The target is a BLUF domain-containing protein from Burkholderiaceae.

Target sequence: MVPKPATKYFPEGNYTELDLVTLSYVSDAAEEFGILSLMQMVDKASRRNKALNVTGVLSFDHGRFGQILEGKPKDVEAIWELILKDPRHTNVVSLGMKKINTRRFANWSMRLCGREEIMAADPQIKI

Starting minibinder sequence: ETKAERLIRRLKQKVEEARAAGRKLTREERVAFFEEAIEVFAESDDDPPFTRDQLEAFIRALQ

The predicted pose of the binder on its target:
Amino acid sequence: MVPKPATKYFPEGNYTELDLVTLSYVSDAAEEFGILSLMQMVDKASRRNKALNVTGVLSFDHGRFGQILEGKPKDVEAIWELILKDPRHTNVVSLGMKKINTRRFANWSMRLCGREEIMAADPQIKI
Amino acid sequence: ETKAERLIRRLKQKVEEARAAGRKLTREERVAFFEEAIEVFAESDDDPPFTRDQLEAFIRALQ
């Protein structure tokens, strides 16, 4: 395999298309989210992520989202592009995309979790 | 429209109807939705978006 060069989303560039990566981000909700709207969003995200073999967790607390995604670089980039365009949040800040060896959330295409759990998984997430 | 989307739409409508009537969902209404949510979300396959405990907490939080 020939490593791909650095890109906008992979500034270190030391990965192949078969590598596994993780991406974390935080953002501010553009409006209030009730529980039912949040369930609807998670359900749709789970189905989309399952189709792309992307796994991860999402947390919503105090009007802020935190999310961790895991998958192949191309698939995670595709979802990140959608996240950046999503009008349901603003001030979207990438906490970086990194190569990993093993999924932490392999059994979850998207699981809703609490702020304590997601912050323990990625201390850069502050929500 | 998927089963999950239909369930959420029906639940939103029921909550709004109760709110407009100045009442809360009854225990029977909550139990019915919880049992349906378990079937739709928690028992549908090996990769559900919500656990049973999460669904219970969500339904309990609906007022």
């Amino acid at each position: 395999m020939v490593p791909k060069p650095a890109t906008k989303y992979f500034p270190e560039g030391n990965y192949t298309e078969l590598d596994l990566v993780t991406l974390s981000y935080v953002s501010d909700a553009a409006e209030e989210f009730g529980i039912l709207s949040l369930m609807q969003m998670v359900d749709k995200a789970s189905r989309r992520n399952k189709a792309l073999n992307v796994t991860g967790v999402l947390s919503f607390d105090h009007g802020r989202f935190g999310q961790i995604l895991e998958g192949k670089p191309k698939d995670v980039e595709a979802i990140w592009e959608l996240i950046l365009k999503d009008p349901r949040h603003t001030n979207v800040v990438s906490l970086g995309m990194k190569k990993i060896n093993t999924r932490r959330f392999a059994n979850w295409s998207m699981r809703l979790c609490g702020r304590e759990e997601i912050m323990a998984a990625d201390p850069q997430i502050k929500i | 429209e998927t089963k999950a989307e239909r369930l959420i739409r029906r639940l939103k409508q029921k909550v709004e109807e109760a709110r407009a009537a100045g009442r809360k969902l009854t225990r029977e209404e909550r139990v019915a939705f919880f049992e349906e949510a378990i079937e739709v979300f928690a028992e549908s396959d090996d990769d559900p978006p919500f656990t049973r405990d999460q669904l219970e907490a969500f339904i309990r939080a609906l007022q």

All structures and outcomes here are computed predictions, untested by experiment.

Suppose the binder has phenylalanine in place of Arg30, which makes no steady target contact, and histidine in place of Gln54, which hydrogen-bonds to the backbone of target Leu112. Would it be a poorer binder?

Result: Yes, it is predicted to be far poorer. No reliable pose emerges, and neither edit can be singled out. The starting sequence remains the working design.

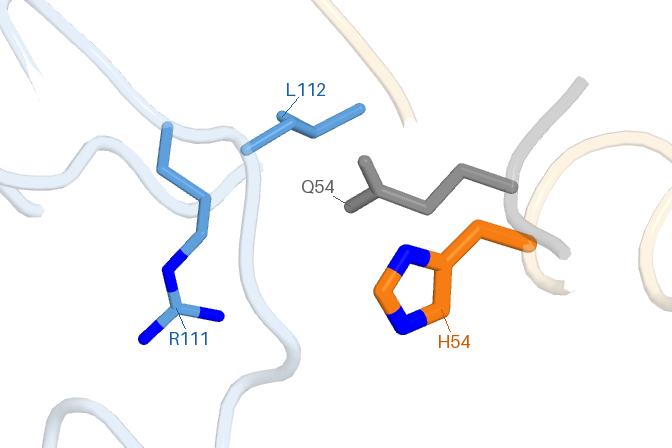
Histidine (orange) in place of Gln54 (gray), overlaid on the starting pose beside target Arg111 and Leu112 (blue). Here and below, any dashes link polar atoms that lie close in one sampled model; a bond that most other predictions lack is treated as absent in the text.

Is a mutant with phenylalanine in place of Lys3 and histidine in place of Gln54 worse at binding than the working design? Lys3 has no steady partner, while Gln54 bonds to target Leu112.

Result: Yes, predicted binding is much worse, again without a dependable pose. Suspicion falls on the shared histidine, though this pair does not isolate it.

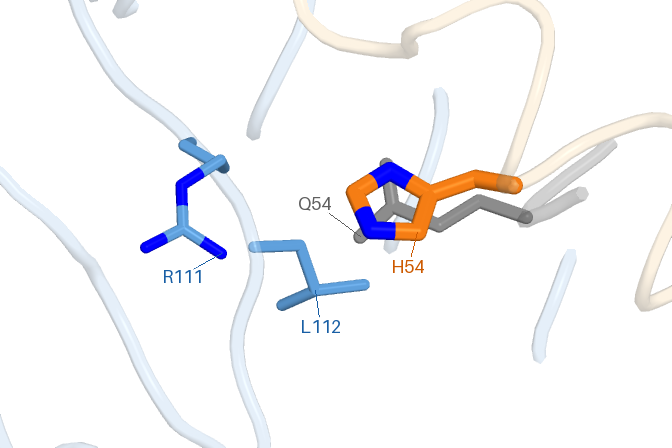
Histidine in place of Gln54, overlaid near target Arg111 and Leu112.

Binder Leu11 and Leu62 both rest against target Leu36. Is a mutant with phenylalanine in place of Leu11 and tyrosine in place of Leu62 an improvement?

Result: No, it is a predicted step backward. Phe11 keeps target Leu36, while Tyr62 meets target Ile35. Binder Phe33 gains target Leu36 and Met39, and binder Phe41 also reaches Met39. These added contacts do not explain the decline.

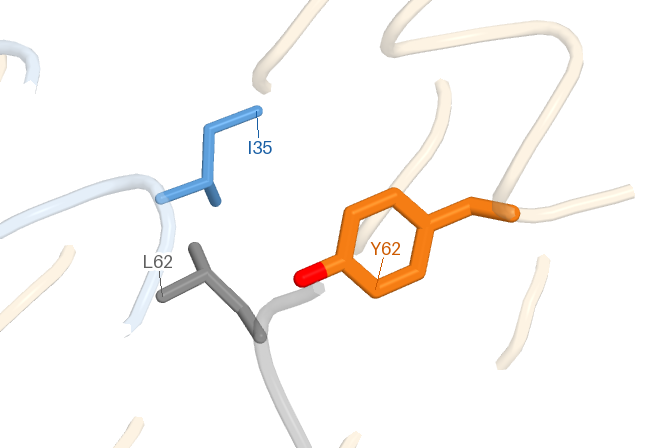
Tyrosine in place of Leu62, beside target Ile35.

Binder Pro48 sits in a loop and grazes target Trp108. Does isoleucine in place of Pro48 improve the fit at the interface?

Result: No, predicted binding worsens sharply, and the binder cannot be placed with confidence. Proline's rigid ring may matter more for shaping the loop than for touching the target.

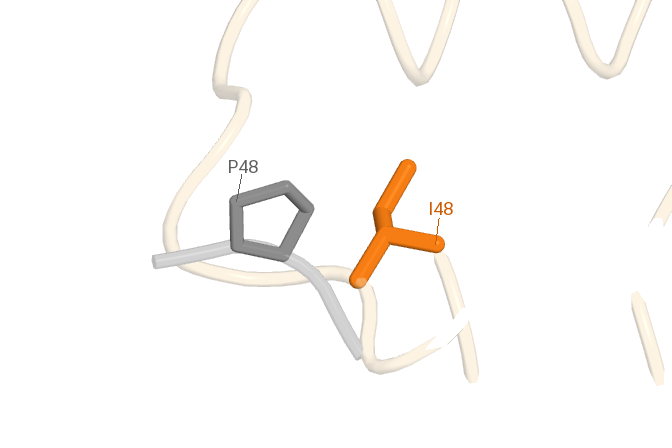
Isoleucine in place of binder Pro48.

In the binder's first helix, Glu5 forms a salt bridge with target Arg47, and Ile8 lies against target Met39 and Gln40. Would glutamine in place of Glu5 and threonine in place of Ile8 make a poorer binder?

Result: Yes, a far poorer one is predicted, with no trustworthy pose. Glutamine removes the bridge's negative charge and threonine offers less hydrophobic surface, so either could be responsible.

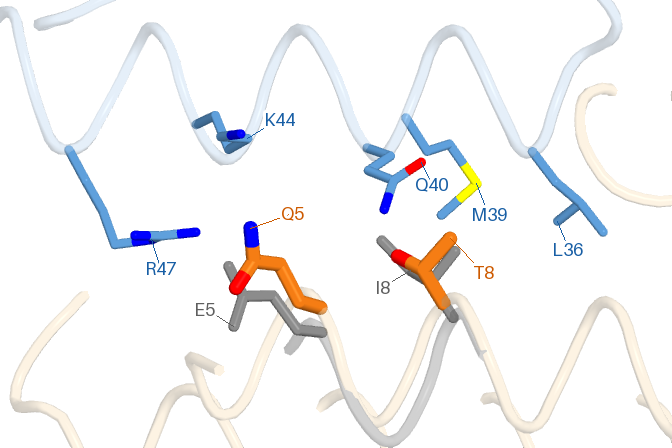
Glutamine in place of Glu5 and threonine in place of Ile8, overlaid near target Met39, Gln40 and Arg47.

In the binder's loop, Phe50 touches target Met39 and Val42, while Thr51 has no steady contact. Is a mutant with arginine in place of Phe50 and lysine in place of Thr51 worse than the working design?

Result: Yes, its computed binding is much worse and its placement uncertain. Putting a charge against a hydrophobic patch is a plausible cause, though the lysine may contribute.

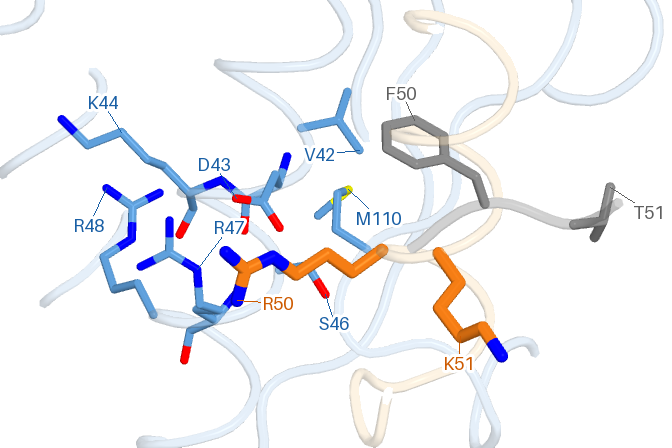
Arginine in place of Phe50 and lysine in place of Thr51, overlaid near target Val42, Asp43 and Arg47.

Binder Arg30, in the second helix, has no steady partner, and loop residue Pro49 only brushes target Val42, Ser46 and Met110 through Leu112. Is a mutant with phenylalanine in place of Arg30 and isoleucine in place of Pro49 an improvement?

Result: Yes, it is a predicted improvement, and both edits enter the working design. The pose shifts, setting Phe30 against target Ile35 and Ile49 against target Asp43, Ser46 and Arg47. Binder Thr2 gains a hydrogen bond to target Arg47, while binder Ile8 and Phe33 reach target Asp43 and Met39, respectively. The binder gives up Lys12's hydrogen bond to target Gln40, Phe41's contact with target Asp43 and Asp45's salt bridge with target Lys50. The new packing probably outweighs these losses, but neither edit earns the credit alone.

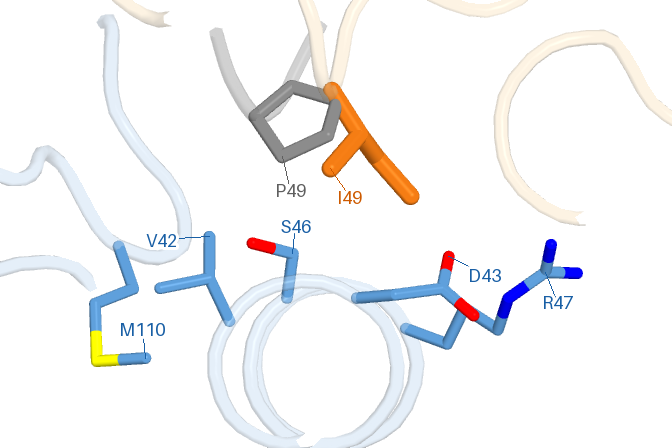
Isoleucine in place of Pro49, near target Asp43, Ser46 and Arg47.

Binder Val31 has no steady contact, while Gln54 now touches target Arg111 and Leu112 and bonds to the latter's backbone. Do isoleucine in place of Val31 and phenylalanine in place of Gln54 improve complementarity?

Result: No, modelled binding worsens greatly. In a shifted pose, Ile31 stays unengaged and Phe54 lies against target Ile35, Leu112, Cys113 and Gly114. Binder Ile49 gains contacts, including a backbone hydrogen bond with target Leu112, but binder Thr2 loses target Arg47, and binder Glu5 approaches the like-charged target Asp43. That repulsion may add to the cost of losing glutamine's hydrogen bond.

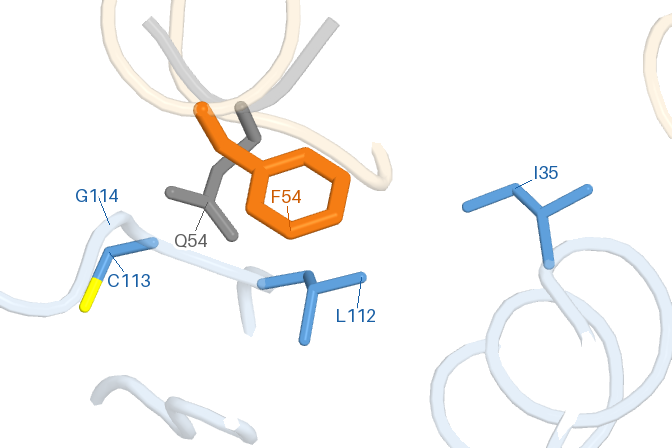
Phenylalanine in place of Gln54, near target Ile35, Leu112, Cys113 and Gly114.

Binder Ile8 touches target Met39, Gln40 and Asp43, and binder Phe34, in the second helix, covers target Ile35 and Met39. Suppose there is histidine in place of Ile8 and leucine in place of Phe34. Would the binder be poorer?

Result: Yes, it is expected to be far poorer, and no convincing pose appears. Either histidine's polarity or leucine's smaller size could weaken the hydrophobic packing around target Met39.

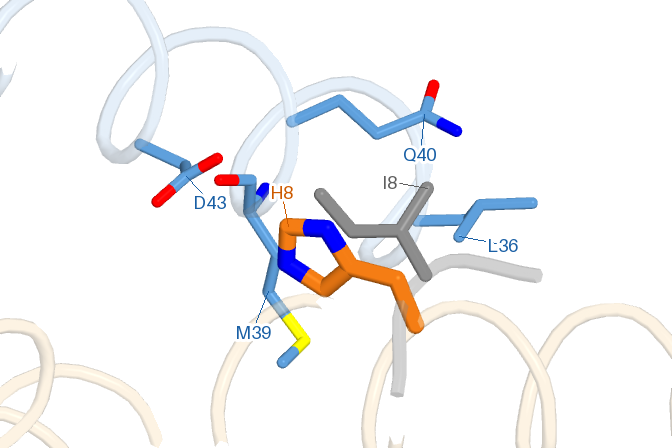
Histidine in place of Ile8, near target Met39, Gln40 and Asp43.

Binder Thr2 hydrogen-bonds to target Arg47, and binder Ile8 rests on target Met39, Gln40 and Asp43. Is a mutant with glutamine in place of Thr2 and leucine in place of Ile8 worse at binding?

Result: Yes, the prediction is much worse, with the pose unresolved. Leucine is still hydrophobic, so isoleucine's shape may matter, or the longer glutamine may fail to reproduce threonine's bond.

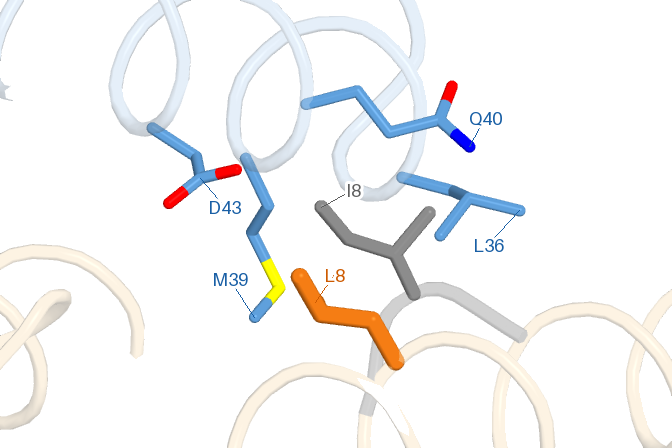
Leucine in place of Ile8, near target Leu36, Met39, Gln40 and Asp43.

Binder loop residue Thr51 now skims target Trp108. Is glycine in place of Thr51 an improvement over the working design?

Result: Yes, predicted binding improves, and the edit is carried forward. Gly51 makes no steady contact, but binder Asp53 settles against target Trp108, while binder Phe33 loses target Met39. Glycine may supply the room or backbone freedom for the third helix to approach the tryptophan.

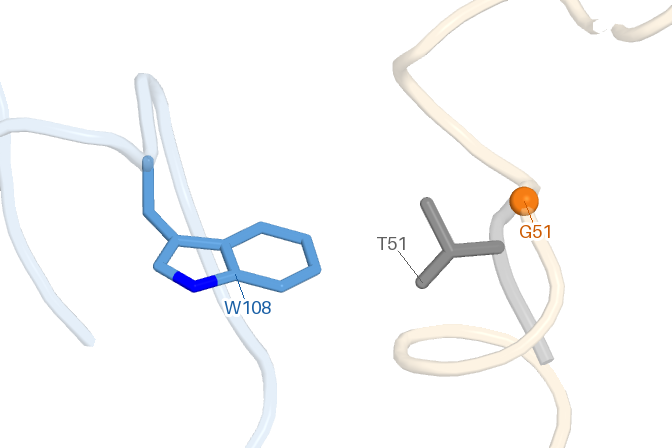
Glycine in place of Thr51, beside target Trp108.

Binder Gln54, in the third helix, now touches target Trp108 and Arg111 and hydrogen-bonds to the backbone of target Met110 and Leu112. Does histidine in place of Gln54, on its own, improve complementarity?

Result: No, predicted binding falls steeply. His54 keeps only target Trp108, and binder Phe50, Asp53 and Ala57 lose target Val42, Trp108 and Leu112, respectively. Glutamine's flexible amide can donate and accept hydrogen bonds in a geometry that the ring apparently cannot match.

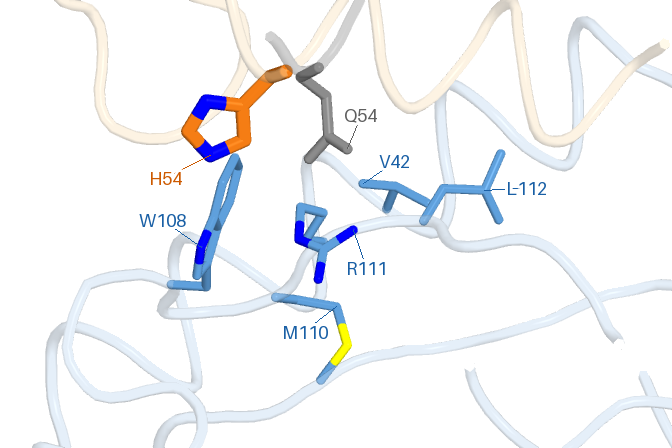
Histidine in place of Gln54, near target Trp108, Met110, Arg111 and Leu112.

Binder Phe58, also in the third helix, nestles among target Leu38, Met39, Val42 and Leu112. Would isoleucine in place of Phe58 make a poorer binder?

Result: Yes, a much poorer one is predicted. Ile58 reaches only target Leu112. Binder Gln54 gains packing there, but binder Ala57 loses it, and binder Phe50 loses target Asp43. Isoleucine seems too small to span the patch that the aromatic ring covers.

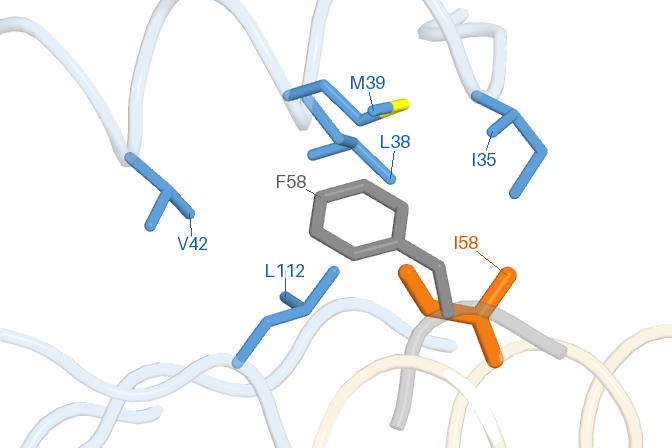
Isoleucine in place of Phe58, near target Leu38, Met39, Val42 and Leu112.

Binder Gln54 bonds to target Met110 and Leu112, and binder Ala61 lightly touches that leucine. Is a mutant with histidine in place of Gln54 and serine in place of Ala61 worse than the working design?

Result: Yes, computed binding is far worse, with no reliable pose. Histidine alone could account for this, so serine's effect is unknown.

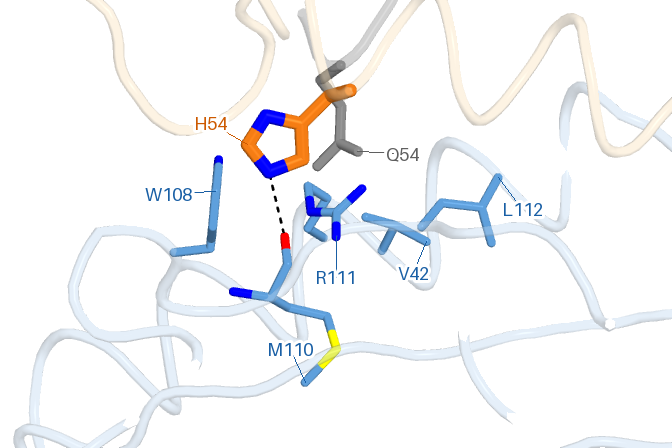
Histidine in place of Gln54, with target Val42, Trp108, Met110 and Leu112.

Binder loop residue Ser44 has no steady partner, whereas Gln54 holds the target's backbone. Is a mutant with threonine in place of Ser44 and histidine in place of Gln54 an improvement?

Result: No, it is a large predicted step backward. Thr44 remains unengaged. His54 touches target Trp108 and bonds to the backbone of target Met110 but not Leu112, suggesting that a partial copy of glutamine's bonding is insufficient.

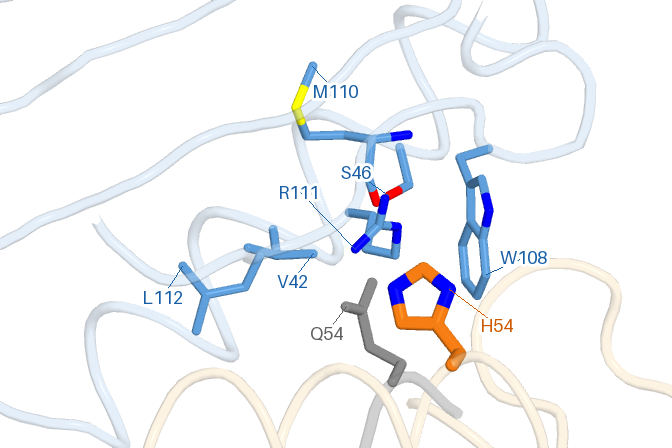
Histidine in place of Gln54, with target Ser46, Trp108, Met110 and Leu112.

Binder Pro48 still only grazes target Trp108. Does arginine in place of Pro48 improve the fit?

Result: No, modelled binding worsens greatly, although Arg48 touches target Asn107 and hydrogen-bonds to its backbone. The contacts do not explain this, but the similar outcome with isoleucine suggests that the loop depends on proline's shape.

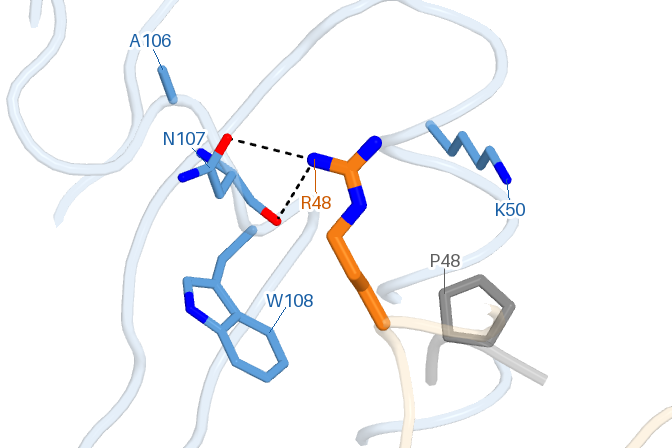
Arginine in place of Pro48, near target Asn107 and Trp108.

Suppose the binder has arginine in place of Pro48, which brushes target Trp108, and histidine in place of Gln54, which bonds to target Met110 and Leu112. Would it be a poorer binder?

Result: Yes, it is predicted to be far poorer, and its placement is uncertain. Each edit is harmful alone, and neither appears to offset the other.

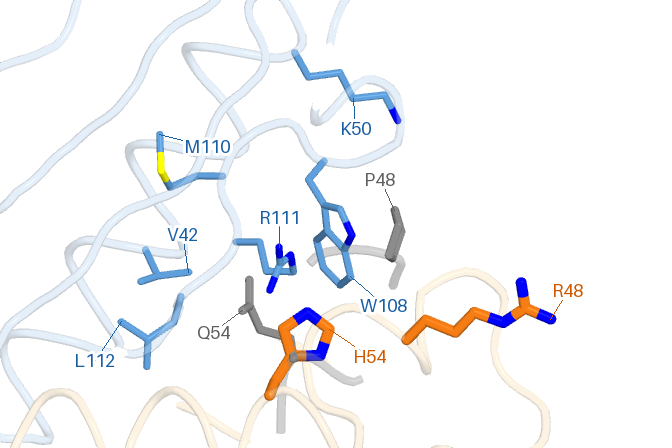
Arginine in place of Pro48 and histidine in place of Gln54, overlaid near target Trp108, Met110 and Leu112.

The best design has phenylalanine in place of Arg30, isoleucine in place of Pro49 and glycine in place of Thr51. Its interface is modelled with confidence, and it is predicted to bind far better than the starting design.

Final sequence: ETKAERLIRRLKQKVEEARAAGRKLTREEFVAFFEEAIEVFAESDDDPIFGRDQLEAFIRALQ

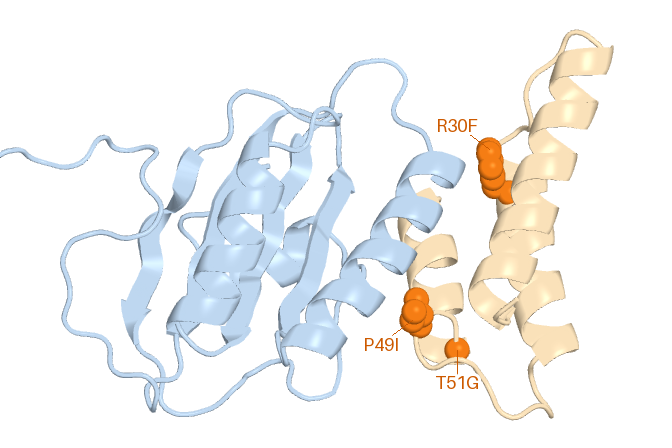
The final complex, with the target pale blue, the binder pale orange and the changed side chains as orange spheres.

The predictions favor a binder that covers target Ile35, Leu36, Leu38, Met39, Val42 and Leu112 with hydrophobic side chains. Binder Ile8, Leu11, Phe34, Phe50, Phe58 and Leu62 supply much of this cover, with the clearest case for a large aromatic ring at position 58. They also favor glutamine at binder position 54, bonding to the backbone of target Met110 and Leu112. At the edge, binder Thr2 and Glu5 offer target Arg47 a hydrogen bond and a negative charge. Hydrophobic Phe30 and Ile49 help the binder as a pair, and its loop fares best with Pro48 and Gly51.

The predictions argue most directly against replacing binder Pro48, shrinking Phe58 or putting histidine at position 54. Paired edits also caution against polar or charged residues at binder positions 8 and 50, and against enlarging Leu11 and Leu62 together. Extra contacts alone do not ensure better predicted binding.